# Substitutions in a nanobody against thioredoxin

Target, thioredoxin: MAETGAEIQAVTDAEFESIVLKADRPVLVDFWAAWCGPCRMIAPIVEQLHGELGDKVTVMKMDIDENPATPISLGIASIPTVIIFKDGKPADRTVGYRPNMKGDLKAKLEALISPA

Starting nanobody, numbered sequentially along its chain: QVQLQESGGGLVQPGGSLRLSCAASGFKIIDNIVYWVRQAPEKGLEWVSTIYPGGGNVYYADSVKGRFTVSRDNAKNTLYLQMNSLKPEDAAQYYCAKFGKDNPEGYKLYRGQGTQVTVSS

This is the structural model for those sequences.
């Protein structure tokens, strides 16, 4: 059984198309690596977003060392990077840690959930 | 300051071989994760290979597995990419690359100017 509360599920290069690109709802992906100090500051933020919006969006993480093909193909030139996907395409890209980024990411995710 | 310099590219016929070099400064290749990536005209970057620190493993994209081999010379702080059985689809600008700290908010992928590999009959 997948942990849906505070625990963010990982996605791999092999699973990326099916879990992220073919999803029928918004997917937030946190691109990180174990050696990246600022990436650790983003982890609690994406955990909070998962707890607040997890019934309406999917929140994933991807280790760029274990899964290099997808980040390279997406043009990720910096980490941490958070990308929100909708309808198989990047809808938003946030590079680097910022203290106010939770509110910005939440507003972006909420806009993608709401019908016009 | 992290710097990478690629060399060894050239023109070869299909089935030929080339050995690319990546000279590094500002970090030790043996202590870092280093990538080989490539970019064909009008295409995005494509991951080719990753070498892990120490005696760590080397991983390859499926498209080059069995034909390309990564090695390093720690005394020269230099990484190599031996490319055998080259195909037209291998033609690209080749880069070695590494993430390094750029600012307090994160890490940036550093690469050199690249070296051109052309495969034509």
């Amino acid at each position: 059984m997948a942990e849906t509360g505070a625990e963010i599920q990982a996605v791999t290069d092999a699973e990326f198309e099916s879990i992220v690109l073919k999803a029928d709802r918004p997917v937030l992906v946190d691109f990180w690596a174990a050696w990246c100090g600022p990436c650790r500051m983003i982890a609690p933020i994406v955990e909070q977003l998962h707890g607040e919006l997890g019934d309406k969006v999917t929140v994933m993480k991807m280790d760029i060392d274990e899964n290099p093909a997808t980040p390279i193909s997406l043009g990720i030139a910096s980490i941490p990077t958070v990308i929100i996907f909708k309808d198989g395409k990047p809808a938003d890209r946030t590079v680097g840690y910022r203290p106010n980024m939770k509110g910005d990411l939440k507003a972006k995710l909420e806009a993608l959930i709401s019908p016009a | 300051q992290v710097q990478l310099q690629e060399s060894g590219g050239g023109l070869v016929q299909p089935g030929g071989s080339l050995r690319l070099s990546c000279a590094a400064s500002g970090f030790k290749i043996i202590d870092n994760i280093v990538y080989w990536v490539r970019q064909a005209p009008e295409k995005g970057l494509e991951w080719v290979s990753t070498i892990y620190p120490g005696g760590g493993n080397v991983y390859y994209a499926d498209s080059v597995k069995g034909r390309f081999t990564v090695s390093r010379d720690n005394a020269k702080n230099t990484l190599y990419l031996q490319m055998n059985s080259l195909k037209p689809e291998d033609a690209a600008q080749y880069y070695c690359a590494k993430f390094g700290k750029d600012n307090p908010e994160g890490y940036k992928l550093y690469r050199g100017q690249g070296t051109q590999v052309t495969v034509s009959s």

Nothing here was measured; every structure and outcome is a computed prediction.

## T50→F + E105→H

Scored T50→F + E105→H against the starting design, the first reference. Predicted verdict: loss. In the binder, CDR2 residue T50 had grazed target P68, and CDR3 residue E105 had shared a backbone hydrogen bond with target Y97. The candidate could not be placed reliably on the target, leaving the cause unresolved.

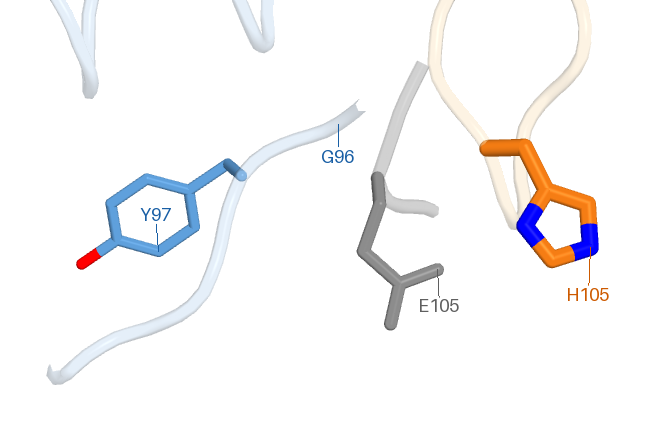
E105→H near target G96 and Y97, with the old side chain gray, the new one orange and target residues blue. The close-ups each come from a single predicted structure, whose polar contacts are dashed; the text follows the consensus of the predictions, so the two can differ.

## Y35→N + Y107→F

As a variant of the reference, Y35→N + Y107→F was predicted to be a far weaker binder. Y35 in CDR1 had hydrogen-bonded to target D65. Y107 in CDR3 had rested against target W35, C36 and P38, its backbone bonded to that of target I79. The shorter asparagine may have fallen short of D65, but no dependable pose was available to check.

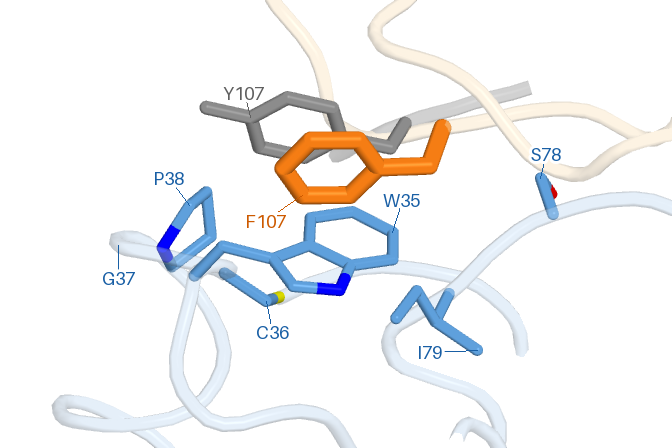
Y107→F beside target W35, C36, P38 and I79.

## Y107→I + K108→Q

Y107→I + K108→Q was evaluated for its effect on binding, and the computed call was strongly unfavorable. It removed the ring lying against target W35, C36 and P38, along with the charge of a CDR3 lysine that skimmed target A77 and S78. The modelled complex was too uncertain to show new contacts.

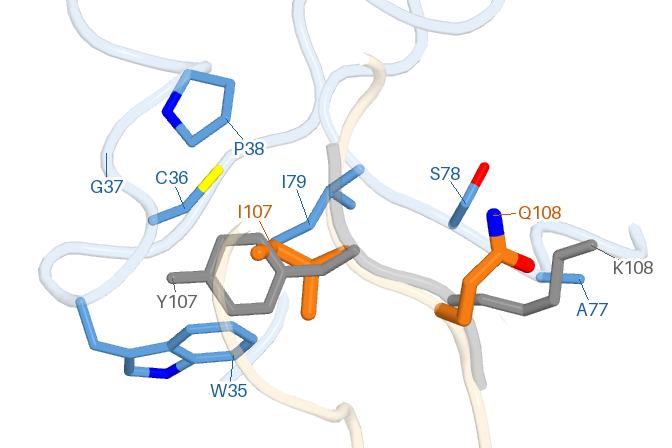
Y107→I + K108→Q near target W35, P38, A77 and S78.

## Y107→I

Introducing Y107→I alone greatly decreased predicted affinity, so K108→Q was not needed for a large loss. Again no reliable pose emerged. Isoleucine is hydrophobic, but its short, branched shape probably could not replace a flat ring against target W35, C36 and P38.

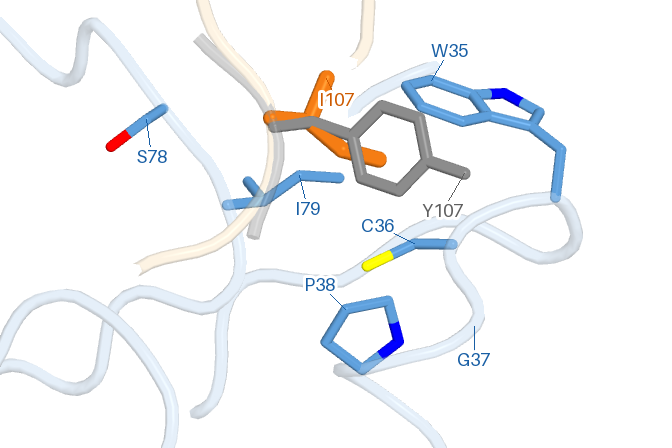
Y107→I beside target W35, C36, P38 and I79.

## F99→N

Putting F99→N into the binder sharply lowered predicted affinity. F99 in CDR3 had nestled against target W35, I64, S78 and I79, a mostly nonpolar surface that a small amide would probably cover poorly. The candidate's placement was uncertain, and the starting design remained the reference.

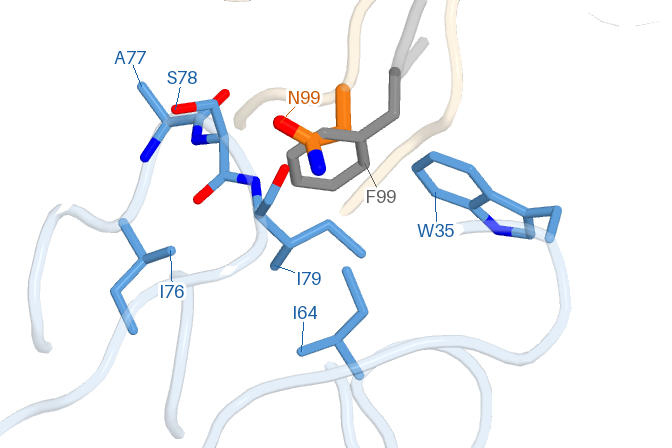
F99→N among target W35, I64, S78 and I79.

## I33→Y + Y107→F

Scored I33→Y + Y107→F. Predicted verdict: gain. In CDR1, I33 had scarcely reached target W35 and D65, whereas the larger tyrosine lay against both. Binder F107 kept the old ring's packing and the backbone bond to target I79 without needing a hydroxyl.

The contacts pointed to position 33 for the gain, though neither substitution was tested alone. They also made Y35→N the likelier cause of the earlier loss involving F107. This candidate became the reference.

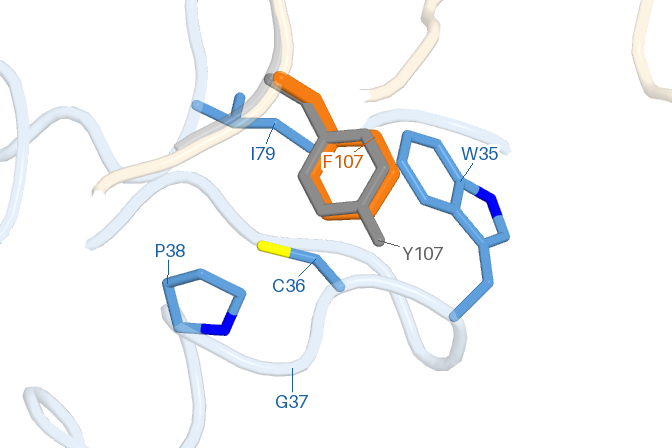
Y107→F with target W35, C36, G37, P38 and I79.

## E105→Y

As a variant of the reference, E105→Y was predicted to be a far stronger binder. By this stage the glutamate only brushed target P38, P80, G96 and Y97. Tyrosine settled against Y97, suggesting that an aromatic partner suited this spot better than a loosely held charge. Binder Y52 lost its hydrogen bond to the backbone of target D65. Y105 was carried forward.

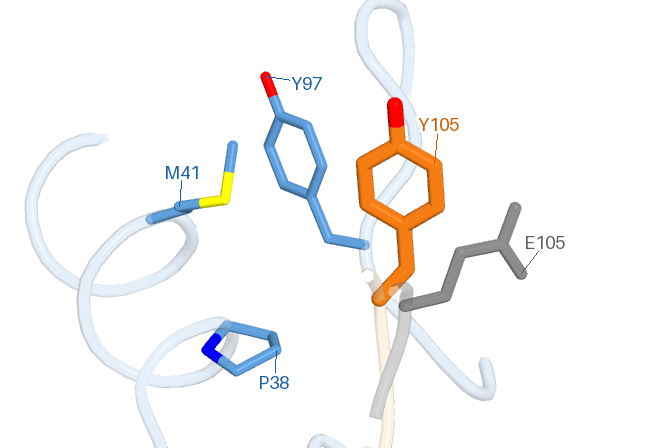
E105→Y near target P38, M41 and Y97.

## F107→L + K108→L

F107→L + K108→L was evaluated, and the predicted effect on binding was strongly unfavorable. L107 touched target W35 and I79 but gave up C36, P38 and the backbone bond to I79. L108, like the lysine, only skimmed target A77 and S78.

Elsewhere, binder F99 lost its packing with target S78 and I79, and binder Y105 with target Y97. New contacts from binder Y33, Y35 and L45 to target E66, D65 and I72, respectively, apparently did not make up for the loosened CDR3.

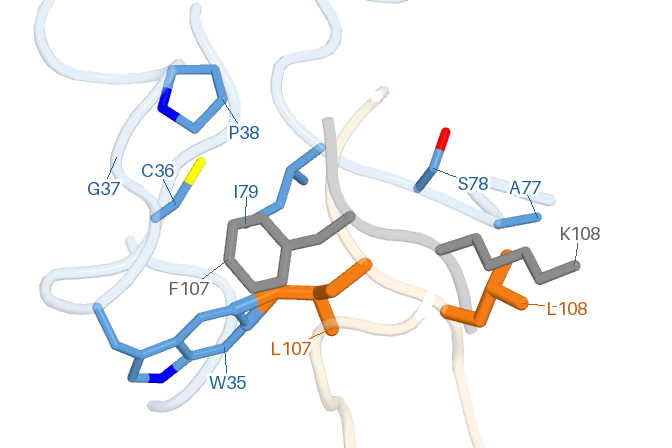
F107→L + K108→L near target W35, P38, S78 and I79.

## Y35→K

Introducing Y35→K increased predicted affinity. The tyrosine had hydrogen-bonded to target D65 and leaned on target P68; lysine instead formed a salt bridge with D65. Pairing with that negative charge seemed worth more than the lost packing. K35 joined Y33, Y105 and F107 in the reference.

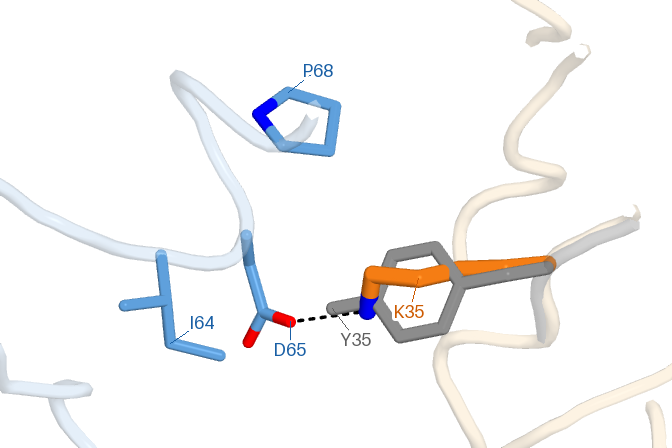
Y35→K beside target I64, D65 and P68.

## Y33→T + T50→L

Adding Y33→T + T50→L lowered predicted affinity. T33 stayed against target D65 and hydrogen-bonded to it, but no longer packed against target W35. L50 made fuller contact with target P68, and binder Y52 regained its bond to the D65 backbone. Either the smaller residue at 33 or the bulkier one at 50 could have been responsible.

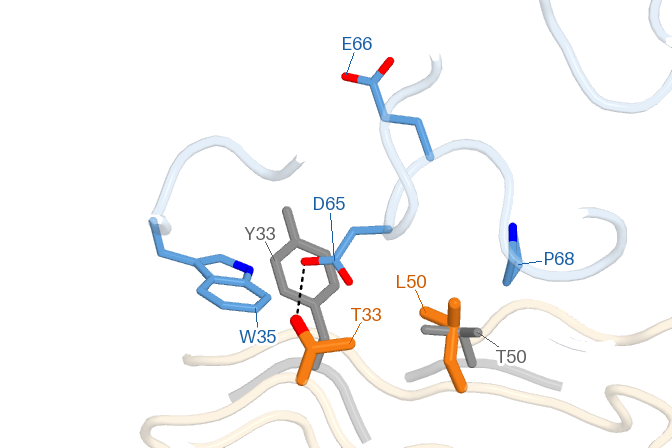
Y33→T + T50→L near target W35, D65, E66 and P68.

## Y105→F

Scored Y105→F. Predicted verdict: neutral. Phenylalanine held the contact with target Y97 and also reached target M41, while binder K35 picked up target P68. The ring therefore seemed to matter more than the hydroxyl. The reference kept Y105.

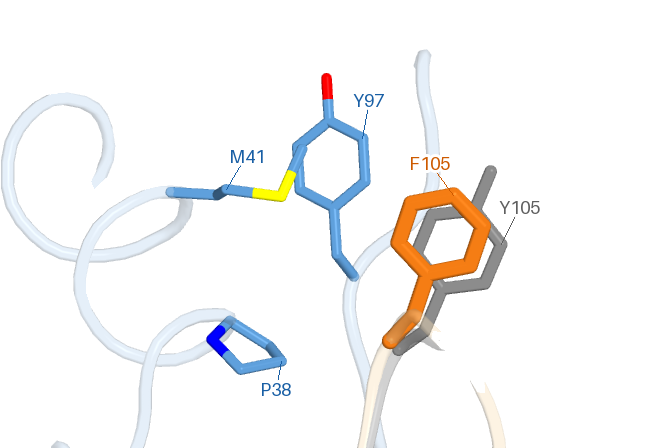
Y105→F beside target P38, M41 and Y97.

## K35→R

As a variant of the reference, K35→R was predicted to bind about equally well. Arginine preserved the salt bridge with target D65 and added a hydrogen bond to the backbone of target I64, with no clear benefit. Positive charge appeared to be the useful feature, and K35 stayed.

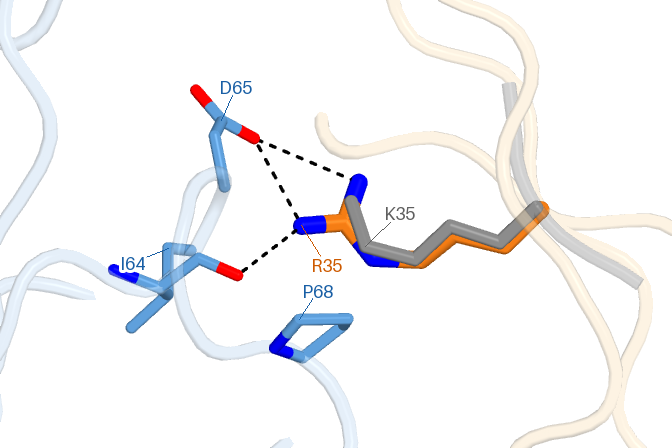
K35→R near target I64, D65 and P68.

## Y33→H

Y33→H was evaluated for its effect on binding, and the computed call was neutral. Histidine remained against target D65, trading packing with target W35 for a hydrogen bond to D65, whose backbone again bonded to binder Y52. Threonine had made the same trade, so losing W35 alone seemed insufficient to explain the Y33→T + T50→L result. Y33 was retained.

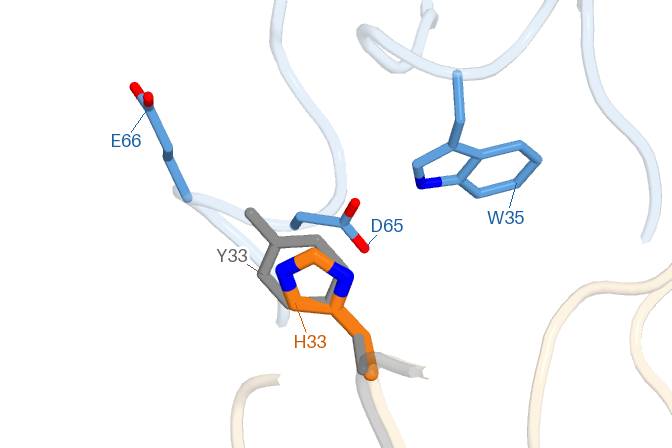
Y33→H beside target W35, D65 and E66.

## F107→N

Introducing F107→N decreased predicted affinity. Asparagine kept contact with target W35 and the backbone bond to target I79, and its backbone gained a bond to target S78. However, it no longer covered target C36 and P38, and binder Y33 lost its packing with W35. The extra hydrogen bond apparently could not replace the ring's nonpolar surface.

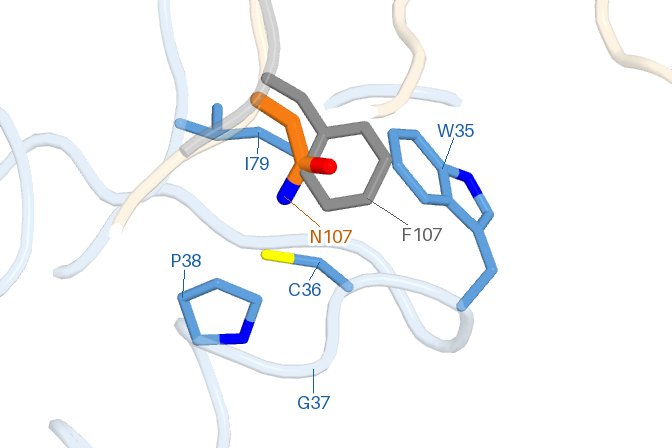
F107→N near target W35, C36, P38 and I79.

## Y33→N + L109→I

Putting Y33→N + L109→I into the binder sharply lowered predicted affinity. N33 lost target W35 and hydrogen-bonded to target D65, much as the tolerated histidine had. In CDR3, I109 retained leucine's packing and backbone bond with target A77. These contacts did not explain so large a drop. Branching close to the bonded backbone at 109 may have been costly, but that substitution was not isolated.

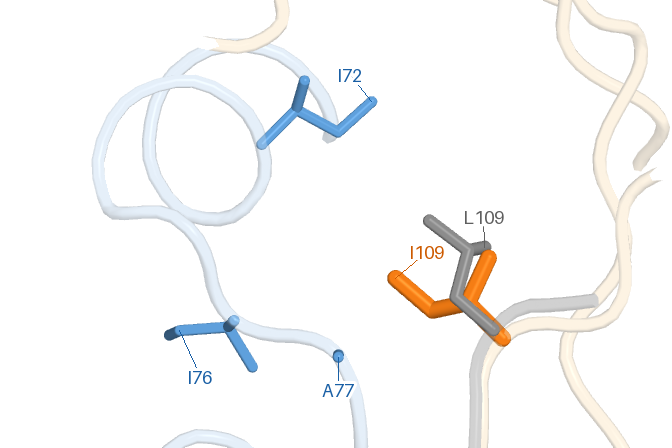
L109→I beside target I72, I76 and A77.

## Y33→F + Y52→R

Scored Y33→F + Y52→R. Predicted verdict: neutral. F33 lay against target W35 and D65 as tyrosine had. In CDR2, Y52 had only grazed target D65 and E66, while arginine formed a salt bridge with E66. Binder Y59 also gained a bond to the D65 backbone and contact with target P68. These additions brought no clear advantage, and neither substitution was kept.

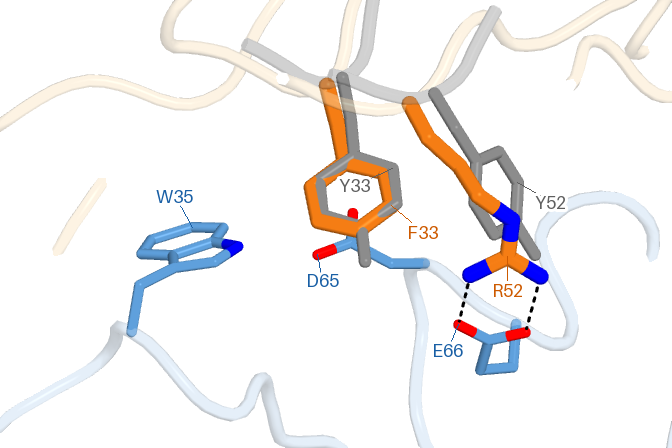
Y33→F + Y52→R near target W35, D65 and E66.

## K108→M

As a variant of the reference, K108→M was predicted to be a far weaker binder. Both side chains made only glancing contact with target A77 and S78, which left the result unexplained. The lysine's charge may have mattered through longer-range electrostatics or the shape of CDR3. That would fit the losses with glutamine and leucine here, although both came with changes at 107.

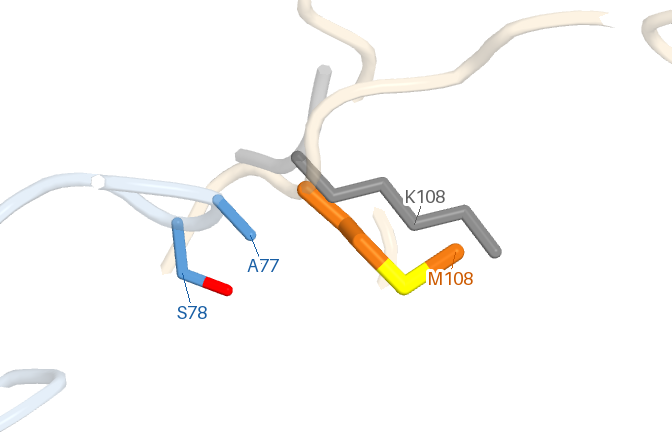
K108→M beside target A77 and S78.

## I33→Y + Y35→K + E105→Y + Y107→F

The best design overall carried these four substitutions and was predicted to bind far better than the start, with a confidently modelled interface.

Final sequence: QVQLQESGGGLVQPGGSLRLSCAASGFKIIDNYVKWVRQAPEKGLEWVSTIYPGGGNVYYADSVKGRFTVSRDNAKNTLYLQMNSLKPEDAAQYYCAKFGKDNPYGFKLYRGQGTQVTVSS

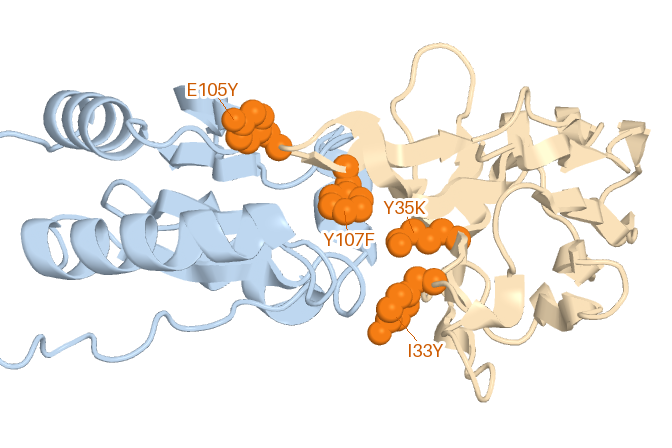
The whole final complex, with the target pale blue, the binder pale orange and side chains differing from the start as orange spheres.

The predictions favored an aromatic CDR3: F99 against target W35, I64, S78 and I79, tyrosine or phenylalanine at 105 against target Y97, and a ring at 107 across target W35, C36 and P38. Backbone bonds tied binder 107 and L109 to target I79 and A77.

In CDR1, they favored lysine or arginine at 35 to pair with target D65, and a ring at 33, where tyrosine, histidine and, alongside R52, phenylalanine fared alike. Framework V37 and W47, never varied, supplied hydrophobic contact around target I72.

They argued against asparagine at 99, non-aromatic residues at 107 and replacing K108, despite its slight contact. Asparagine at 35, threonine or asparagine at 33, bulkier residues at 50, histidine at 105 and isoleucine at 109 were also suspect, but only from paired substitutions.